Nanobody substitutions against a C1q domain protein from Eubacteriales

The target is a C1q domain protein from Eubacteriales, and the sequence here may be just one domain of it. The site is a patch of beta strands and neighboring loops, where small polar side chains sit beside exposed hydrophobic ones.

Target sequence: MQVQLQGSSGGTVANNVNVLFDTVINSPSANITYNAGTGTFFVQQPGNYLISWWVNTDGAGAETTVNFGIRVLSGSVFPSVFASSPSPVTTLQLNGSVLLTVTGTPTTFSLFNNSGATVSYGTSDVQANLVIIGLT

Starting nanobody (VHH): QVQLVESGGGLVQAGGSLRLSCAASGITSDILEMAWYRQDPGKQRALVARITSPGDTEYDDSVKGRFTISRDNAKNTVHLQMNSLKPEDTAVYYCNAFAGGEKRNYWGQGTQVTVSS

The predicted pose of the binder on its target:
Amino acid sequence: MQVQLQGSSGGTVANNVNVLFDTVINSPSANITYNAGTGTFFVQQPGNYLISWWVNTDGAGAETTVNFGIRVLSGSVFPSVFASSPSPVTTLQLNGSVLLTVTGTPTTFSLFNNSGATVSYGTSDVQANLVIIGLT
Amino acid sequence: QVQLVESGGGLVQAGGSLRLSCAASGITSDILEMAWYRQDPGKQRALVARITSPGDTEYDDSVKGRFTISRDNAKNTVHLQMNSLKPEDTAVYYCNAFAGGEKRNYWGQGTQVTVSS
Repeated sequence: MQVQLQGSSGGTVANNVNVLFDTVINSPSANITYNAGTGTFFVQQPGNYLISWWVNTDGAGAETTVNFGIRVLSGSVFPSVFASSPSPVTTLQLNGSVLLTVTGTPTTFSLFNNSGATVSYGTSDVQANLVIIGLT
Repeated sequence: QVQLVESGGGLVQAGGSLRLSCAASGITSDILEMAWYRQDPGKQRALVARITSPGDTEYDDSVKGRFTISRDNAKNTVHLQMNSLKPEDTAVYYCNAFAGGEKRNYWGQGTQVTVSS
């Protein structure tokens, strides 16, 4: 599955709030579904999955290290996995990847702002992207 | 035909309690997530609380500790227990259900909650 955020040019995401991807680019598997209302992904088959994502950011508090991560909300026991800006730089493309093991179904996860502050999205046509692939 | 029917709204004094209920019918696949949204005049609907089919919950910060979302998966019913109500909780509250097979969100008609000072 691949999703993007295309409708939040110059928009924001508050601390501890999910990125709300608004565009499904491709959804070839019935085993992965996405709720755009809550920013929640549902994985309905056990296995190993690669999640790859990026977010374009353009502002936060002056002393903020931008930090986003994948959190598993239910279904599997898995630690949150984060990426951060290298310093309090708030204009960048932040990216990360997660090798997720799904043991229970549905397993739910989201990409969320963990920066401790509200983060502004970039003004580009696409503000965020996420791909999830089943490995086996 | 899919229907979401809300009940339990009304007028209550500040500090009081209400219990909203919503029953979903006509959805043939699993309902992976149910939620309550609120709408203030001139604004978009905002998430108040959500609950997944395994029972994971999330709340808007303004309602944490006062509101409790729960669901009955067998009946496709979601509830919002609203305690310690404040005048700023006054809004139209909408039930929402996300169906996994349809990959679609369904909405109720809304129920008015009014909290008097």

Numbering is sequential along each chain, not by an antibody scheme. All structures and binding outcomes here are computed predictions, and none comes from an experiment.

At the start, binder L32, E33, T52 and F98 surround target F42. Binder E33 also hydrogen bonds to target N35 and T38, and binder E58 forms a salt bridge with target R71. Each step makes substitutions in the parent, meaning the best binder so far.

1. E to Y at position 33 with F to G at position 98 gives a large predicted loss. In the parent, E33 in CDR1 hydrogen bonds to target N35 and T38, while F98 in CDR3 lies against target Y34, N35 and F42. The variant has no reliable placement, plausibly because it gives up both a carboxylate and a packing ring.

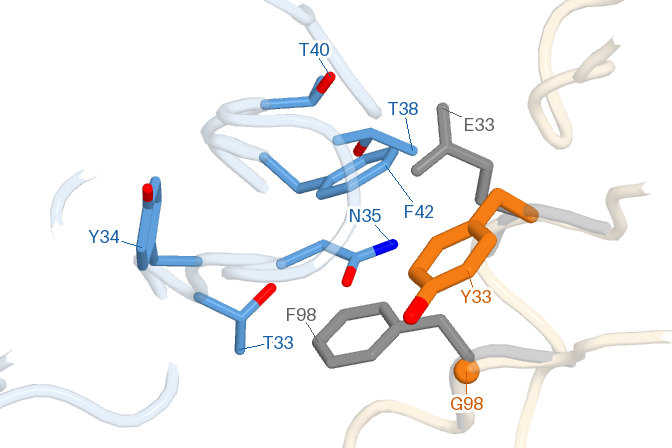
Positions 33 (E to Y) and 98 (F to G) overlaid on the parent's pose, with old side chains gray, new ones orange and target residues, including N35, T38 and F42, blue. These views use one predicted model apiece and draw its polar contacts as dashes; only those that persist from model to model count as bonds in the text.

2. With L to I at position 32, T to Y at position 52 and D to Y at position 56, the design underperforms badly in silico. Binder L32 and T52 originally touch target F42, and D56 meets target L73 and S74. Two tyrosines may crowd CDR2, but the complex is too uncertain to show this.

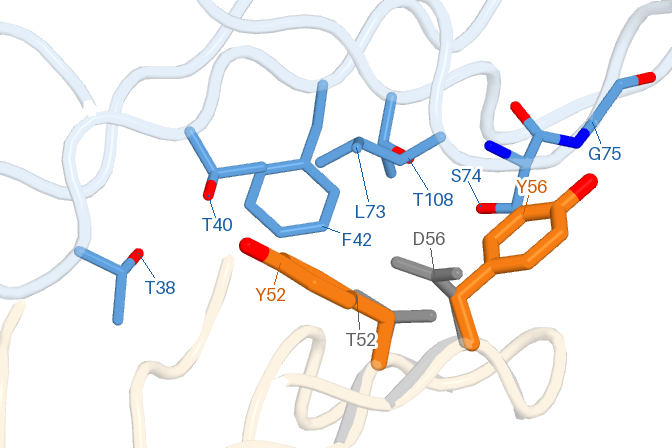
Tyrosines at positions 52 and 56, overlaid on the parent's pose near target F42, L73 and S74.

3. D to I at position 56 plus F to V at position 98 is predicted to impair binding severely. No dependable binding mode emerges. Valine is probably too short to span target Y34, N35 and F42 as phenylalanine does, and isoleucine removes a polar group beside target S74.

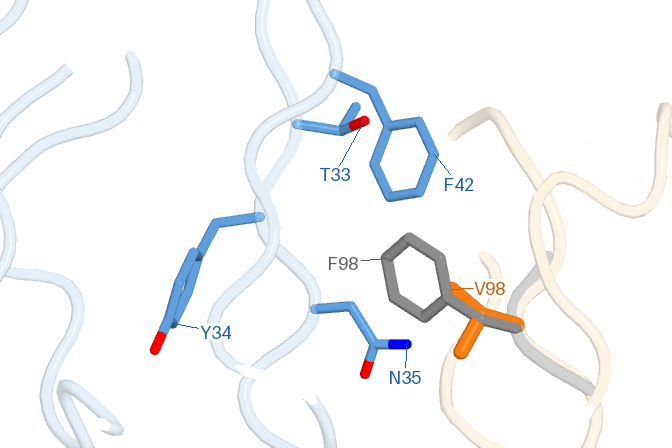
F to V at position 98, overlaid on the parent's pose by target Y34, N35 and F42.

4. R to L at position 50 and D to E at position 56 bring a predicted loss. Both CDR2 residues keep their partners, target T38 for position 50 and target L73 and S74 for position 56. Binder T52 even gains a hydrogen bond to target S74, and binder E58 reaches target L73, so the contacts do not explain the result.

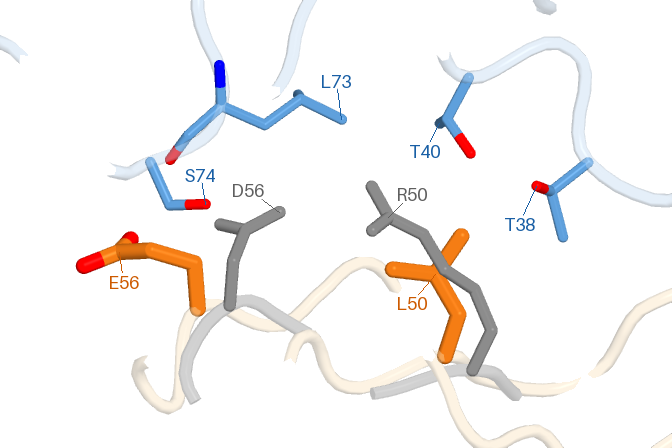
Leucine at position 50 and glutamate at position 56, with target T38, T40, L73 and S74.

5. After L to S at position 32 and F to L at position 98, the modelled interface deteriorates sharply. Both original side chains rest on target F42, and the variant cannot be placed with confidence. Shrinking them together may leave too little hydrophobic surface around that ring.

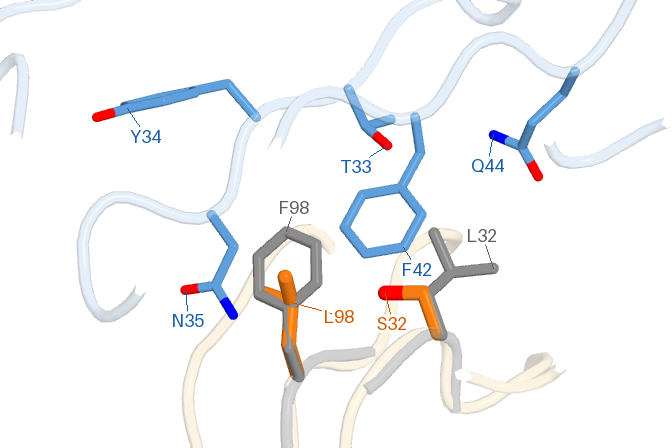
Serine at position 32 and leucine at position 98, overlaid on the parent's pose near target N35 and F42.

6. L to S at position 32, now with K to N at position 103, also gives a large predicted loss. Binder K103 in CDR3 only grazes target S27, S29, I32 and T33, which makes the loss of leucine from target F42 the likelier cause. The variant's position is uncertain, though, and neither substitution is tested alone.

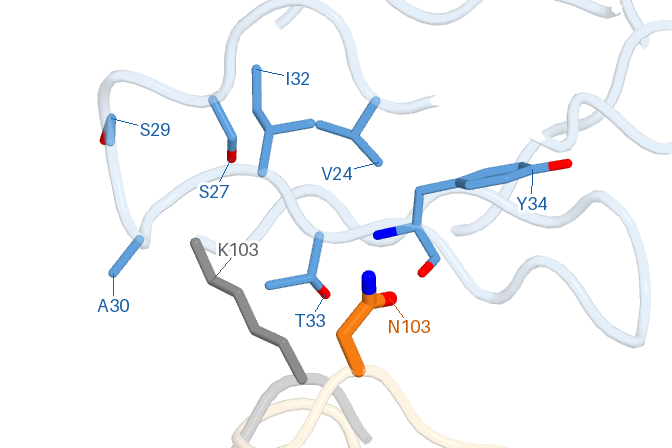
K to N at position 103, with target S27, S29, I32 and T33.

7. Combining R to Y at position 50, F to A at position 98 and K to H at position 103 underperforms by a wide margin in silico. Of the replaced residues, F98 packs most broadly, while R50 rests on target T38 and K103 is peripheral. Alanine probably leaves a gap over target F42, although there is no trustworthy complex to inspect.

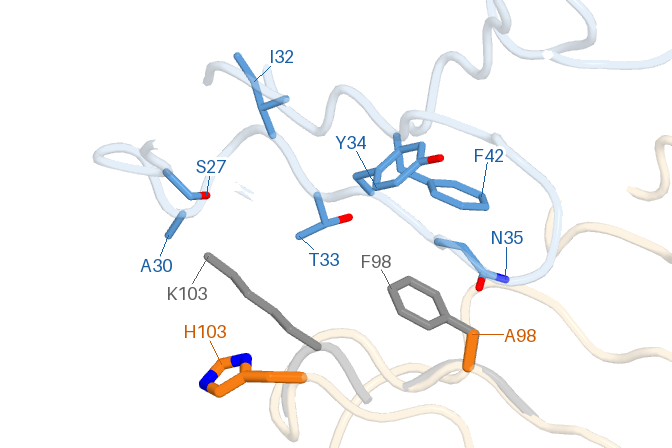
Alanine at position 98 and histidine at position 103, overlaid on the parent's pose near target S27, T33 and F42.

8. P to L at position 54 with T to A at position 57 gives a large predicted gain. Proline touches target S74 and P106, whereas leucine keeps only P106. Binder T57 has no steady contact, and alanine just brushes target L73. Elsewhere, binder T52 now packs against and hydrogen bonds to target S74, and framework L47 meets target T38. The benefit may therefore be indirect, with CDR2 settling differently. This variant becomes the parent.

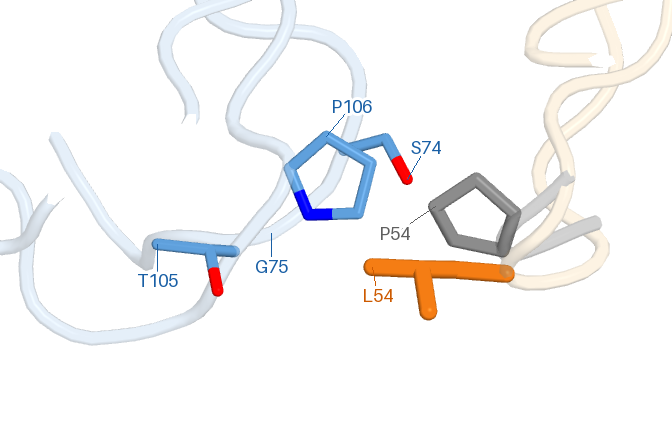
P to L at position 54, with target S74, G75, T105 and P106.

9. E to R at position 33 and L to S at position 54 are predicted to impair binding greatly. In this parent, E33 hydrogen bonds to target N35, T38 and T40, and L54 leans on target P106. The variant finds no convincing pose. Arginine is a long donor that likely fits poorly where an acceptor sits, and serine offers proline little to pack against.

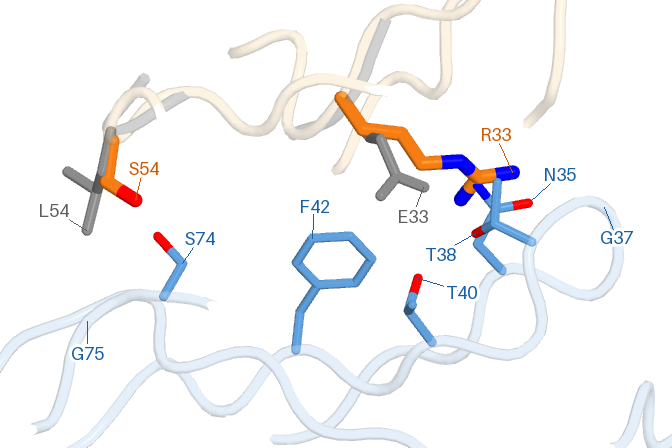
Arginine at position 33 and serine at position 54, overlaid on the parent's pose near target N35, T38, T40 and S74.

10. With R to Y at position 50, F to L at position 98 and G to N at position 100, the modelled interface improves. Tyrosine keeps arginine's contact with target T38, extends to T40 and L73, and hydrogen bonds to N18. Asparagine bonds to target Q44, where glycine only skimmed target T33. Binder L32 and T52 also reach target P106 and T108, respectively. These additions apparently outweigh two costs: L98 holds target N35 and F42 but loses T33 and Y34, and the salt bridge to target R71 disappears. All three substitutions carry forward.

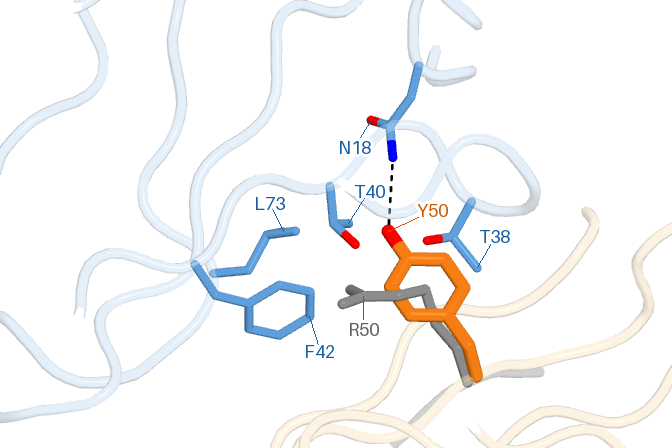
R to Y at position 50, with target N18, T38, T40, F42 and L73.

11. L to F at position 32, D to E at position 56 and E to D at position 58 produce a large predicted loss, with no credible placement. Binder L32 fits among target T33, F42 and P106, where a ring may be too bulky. The acidic swaps keep charge but alter reach, possibly disturbing the hydrogen bond from D56 to target S74 and the contact of E58 with target L73.

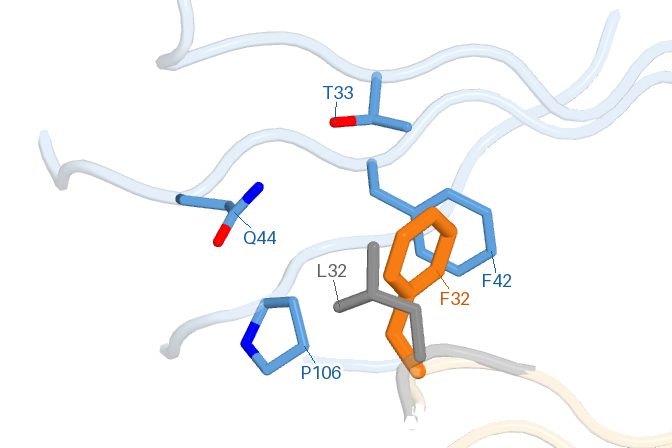
L to F at position 32, overlaid on the parent's pose among target T33, F42, Q44 and P106.

12. The variant with L to F at position 98 and N to S at position 105 outperforms the parent in silico. Phenylalanine regains target T33 and Y34 while keeping N35 and F42, and binder E33 adds packing against target T40. Serine loses asparagine's hydrogen bond to target N35 and scarcely reaches it. The wider coverage of the ring plausibly outweighs that bond, though the effects are not separated. Both substitutions are kept.

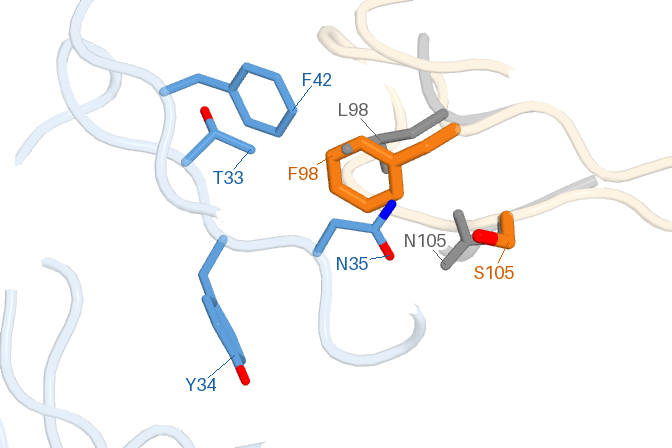
Phenylalanine at position 98 and serine at position 105, with target T33, Y34, N35 and F42.

13. On changing Y to R at position 50 and T to I at position 52, the modelled interface deteriorates markedly. Arginine touches target T38 and bonds to T40 but gives up N18 and L73. Isoleucine packs against target F42 and T108 but has no hydroxyl to bond with S74. Binder E33 also loses target T40, so a disrupted polar network is a reasonable explanation.

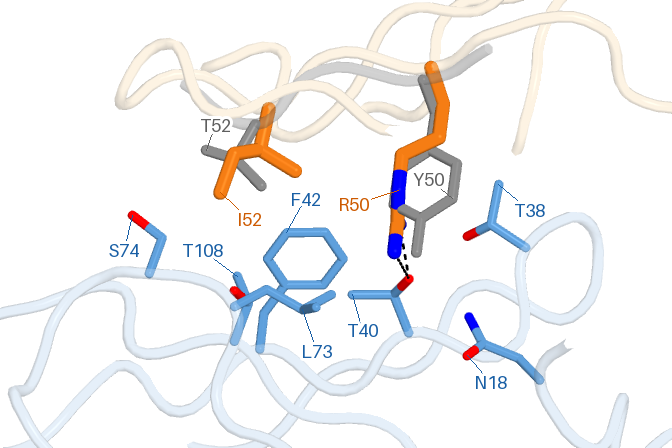
Arginine at position 50 and isoleucine at position 52, with target N18, T40, S74 and T108.

14. L to F at position 32, D to P at position 56 and F to L at position 98 are predicted to impair binding heavily. The binding mode is unresolved. Proline cannot reproduce the side-chain hydrogen bond from aspartate to target S74, and the other substitutions reshape the packing around target F42. Since L98 is tolerated in step 10, it is unlikely to be the whole cause.

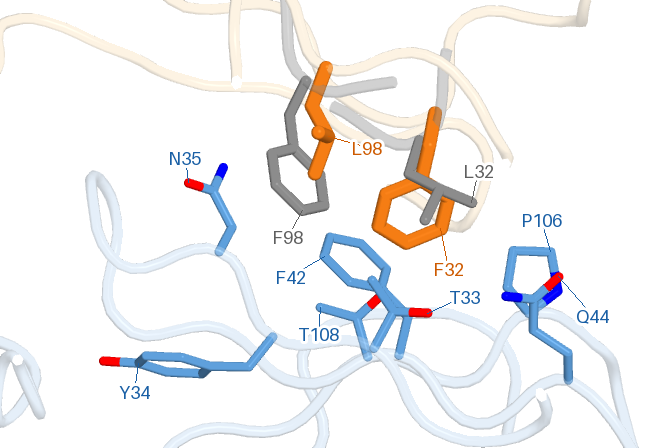
Phenylalanine at position 32 and leucine at position 98, overlaid on the parent's pose near target T33, F42 and P106.

15. Reverting Y to R at position 50 and N to G at position 100 brings a large predicted loss. Arginine bonds to the backbone of target T38 but loses N18, T40 and L73, and sits near target R71, where like charges may repel. Glycine forfeits hydrogen bonds to target T33 and Q44. New bonds from binder K103 to target S27 and S29 apparently do not compensate.

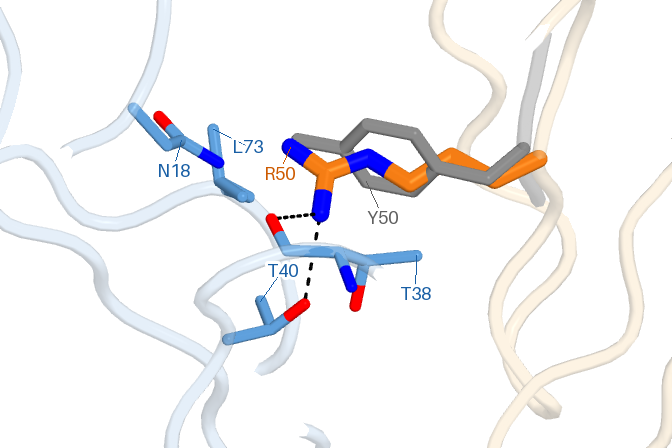
Y to R at position 50, with target N18, T38, T40 and L73.

16. F to R at position 98 with N to V at position 100 underperforms severely in silico, leaving the pose in doubt. Arginine puts a charge where the ring covers target T33, Y34, N35 and F42, which is probably costly to bury. Valine is close to asparagine in size, but its side chain cannot hydrogen bond to target T33 or Q44.

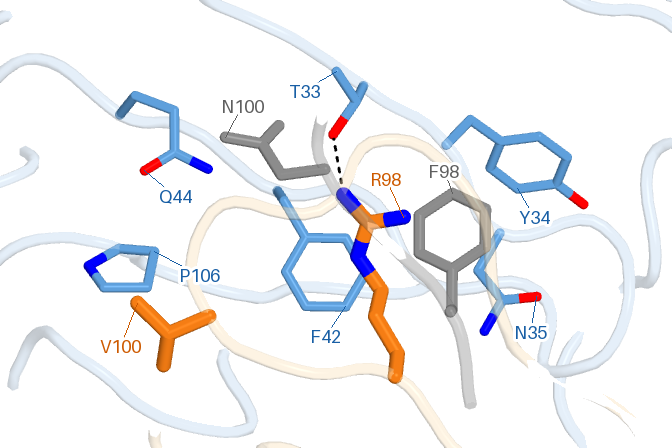
Arginine at position 98 and valine at position 100, overlaid on the parent's pose near target T33, F42 and Q44.

17. For F to E at position 98 and N to F at position 100, the predicted loss is again large. No reliable complex forms in the model. A negative charge seems no better suited to target F42 than a positive one, and a ring at position 100 lacks the amide that engages target T33 and Q44.

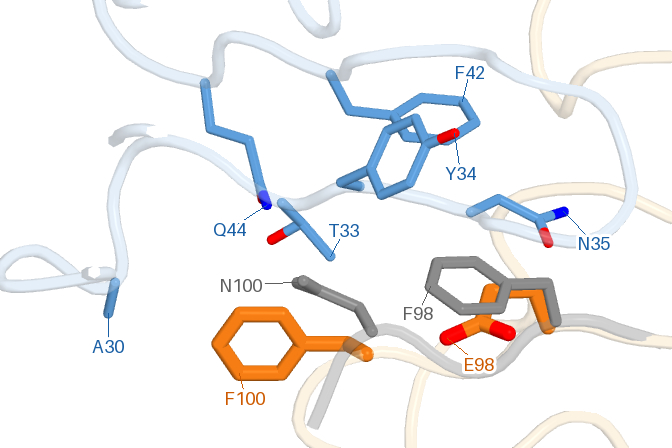
Glutamate at position 98 and phenylalanine at position 100, overlaid on the parent's pose near target T33, F42 and Q44.

18. F to G at position 98 and N to A at position 100 are predicted to impair binding strongly. The pair strips CDR3 of both its ring against target F42 and its hydrogen bonds to target T33 and Q44, which likely explains why the variant has no well-defined placement.

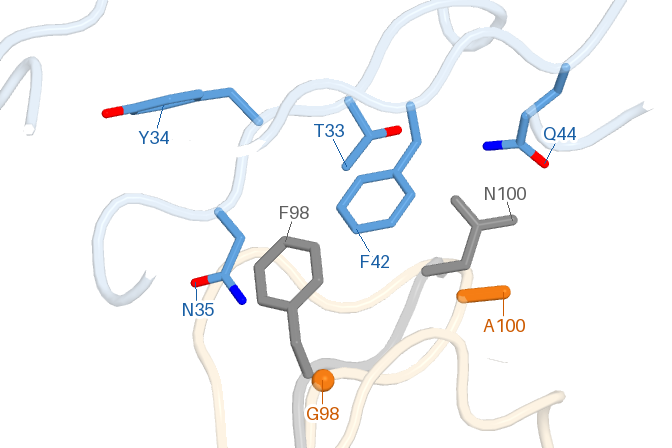
Glycine at position 98 and alanine at position 100, overlaid on the parent's pose near target Y34, F42 and Q44.

The best design overall comes from step 12 and far outperforms the start in silico, with a confidently modelled interface. It carries R to Y at position 50, P to L at position 54, T to A at position 57, G to N at position 100 and N to S at position 105.

Final sequence: QVQLVESGGGLVQAGGSLRLSCAASGITSDILEMAWYRQDPGKQRALVAYITSLGDAEYDDSVKGRFTISRDNAKNTVHLQMNSLKPEDTAVYYCNAFANGEKRSYWGQGTQVTVSS

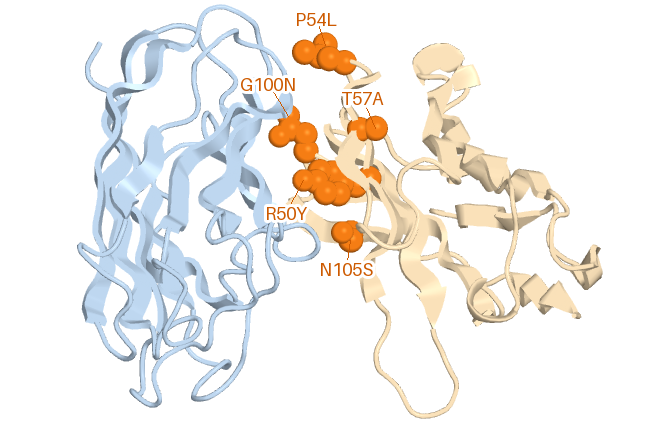
The whole final complex, with the target pale blue, the binder pale orange and side chains that differ from the start as orange spheres.

Against this target, the predictions favor hydrophobic packing around its F42, bordered by hydrogen bonds. The packing comes from leucine at binder position 32 and phenylalanine at 98, where leucine is tolerated in one combination. For the polar border, they favor glutamate at 33 facing target N35, T38 and T40, and asparagine at 100 facing target T33 and Q44. Tyrosine at 50 does both jobs, packing against target T38, T40 and L73 while bonding to N18. In the rest of CDR2, the preferred pattern is small polar T52 and D56 around target S74, with L54 against target P106 and alanine at 57.

The predictions disfavor variants with small or charged residues at 98, serine or phenylalanine at 32, tyrosine or arginine at 33, a return to arginine at 50, or nonpolar residues at 100. The salt bridge to target R71 and the hydrogen bond from binder position 105 appear dispensable. Because every step changes several residues, these preferences are inferred from combinations and are best supported when kept together.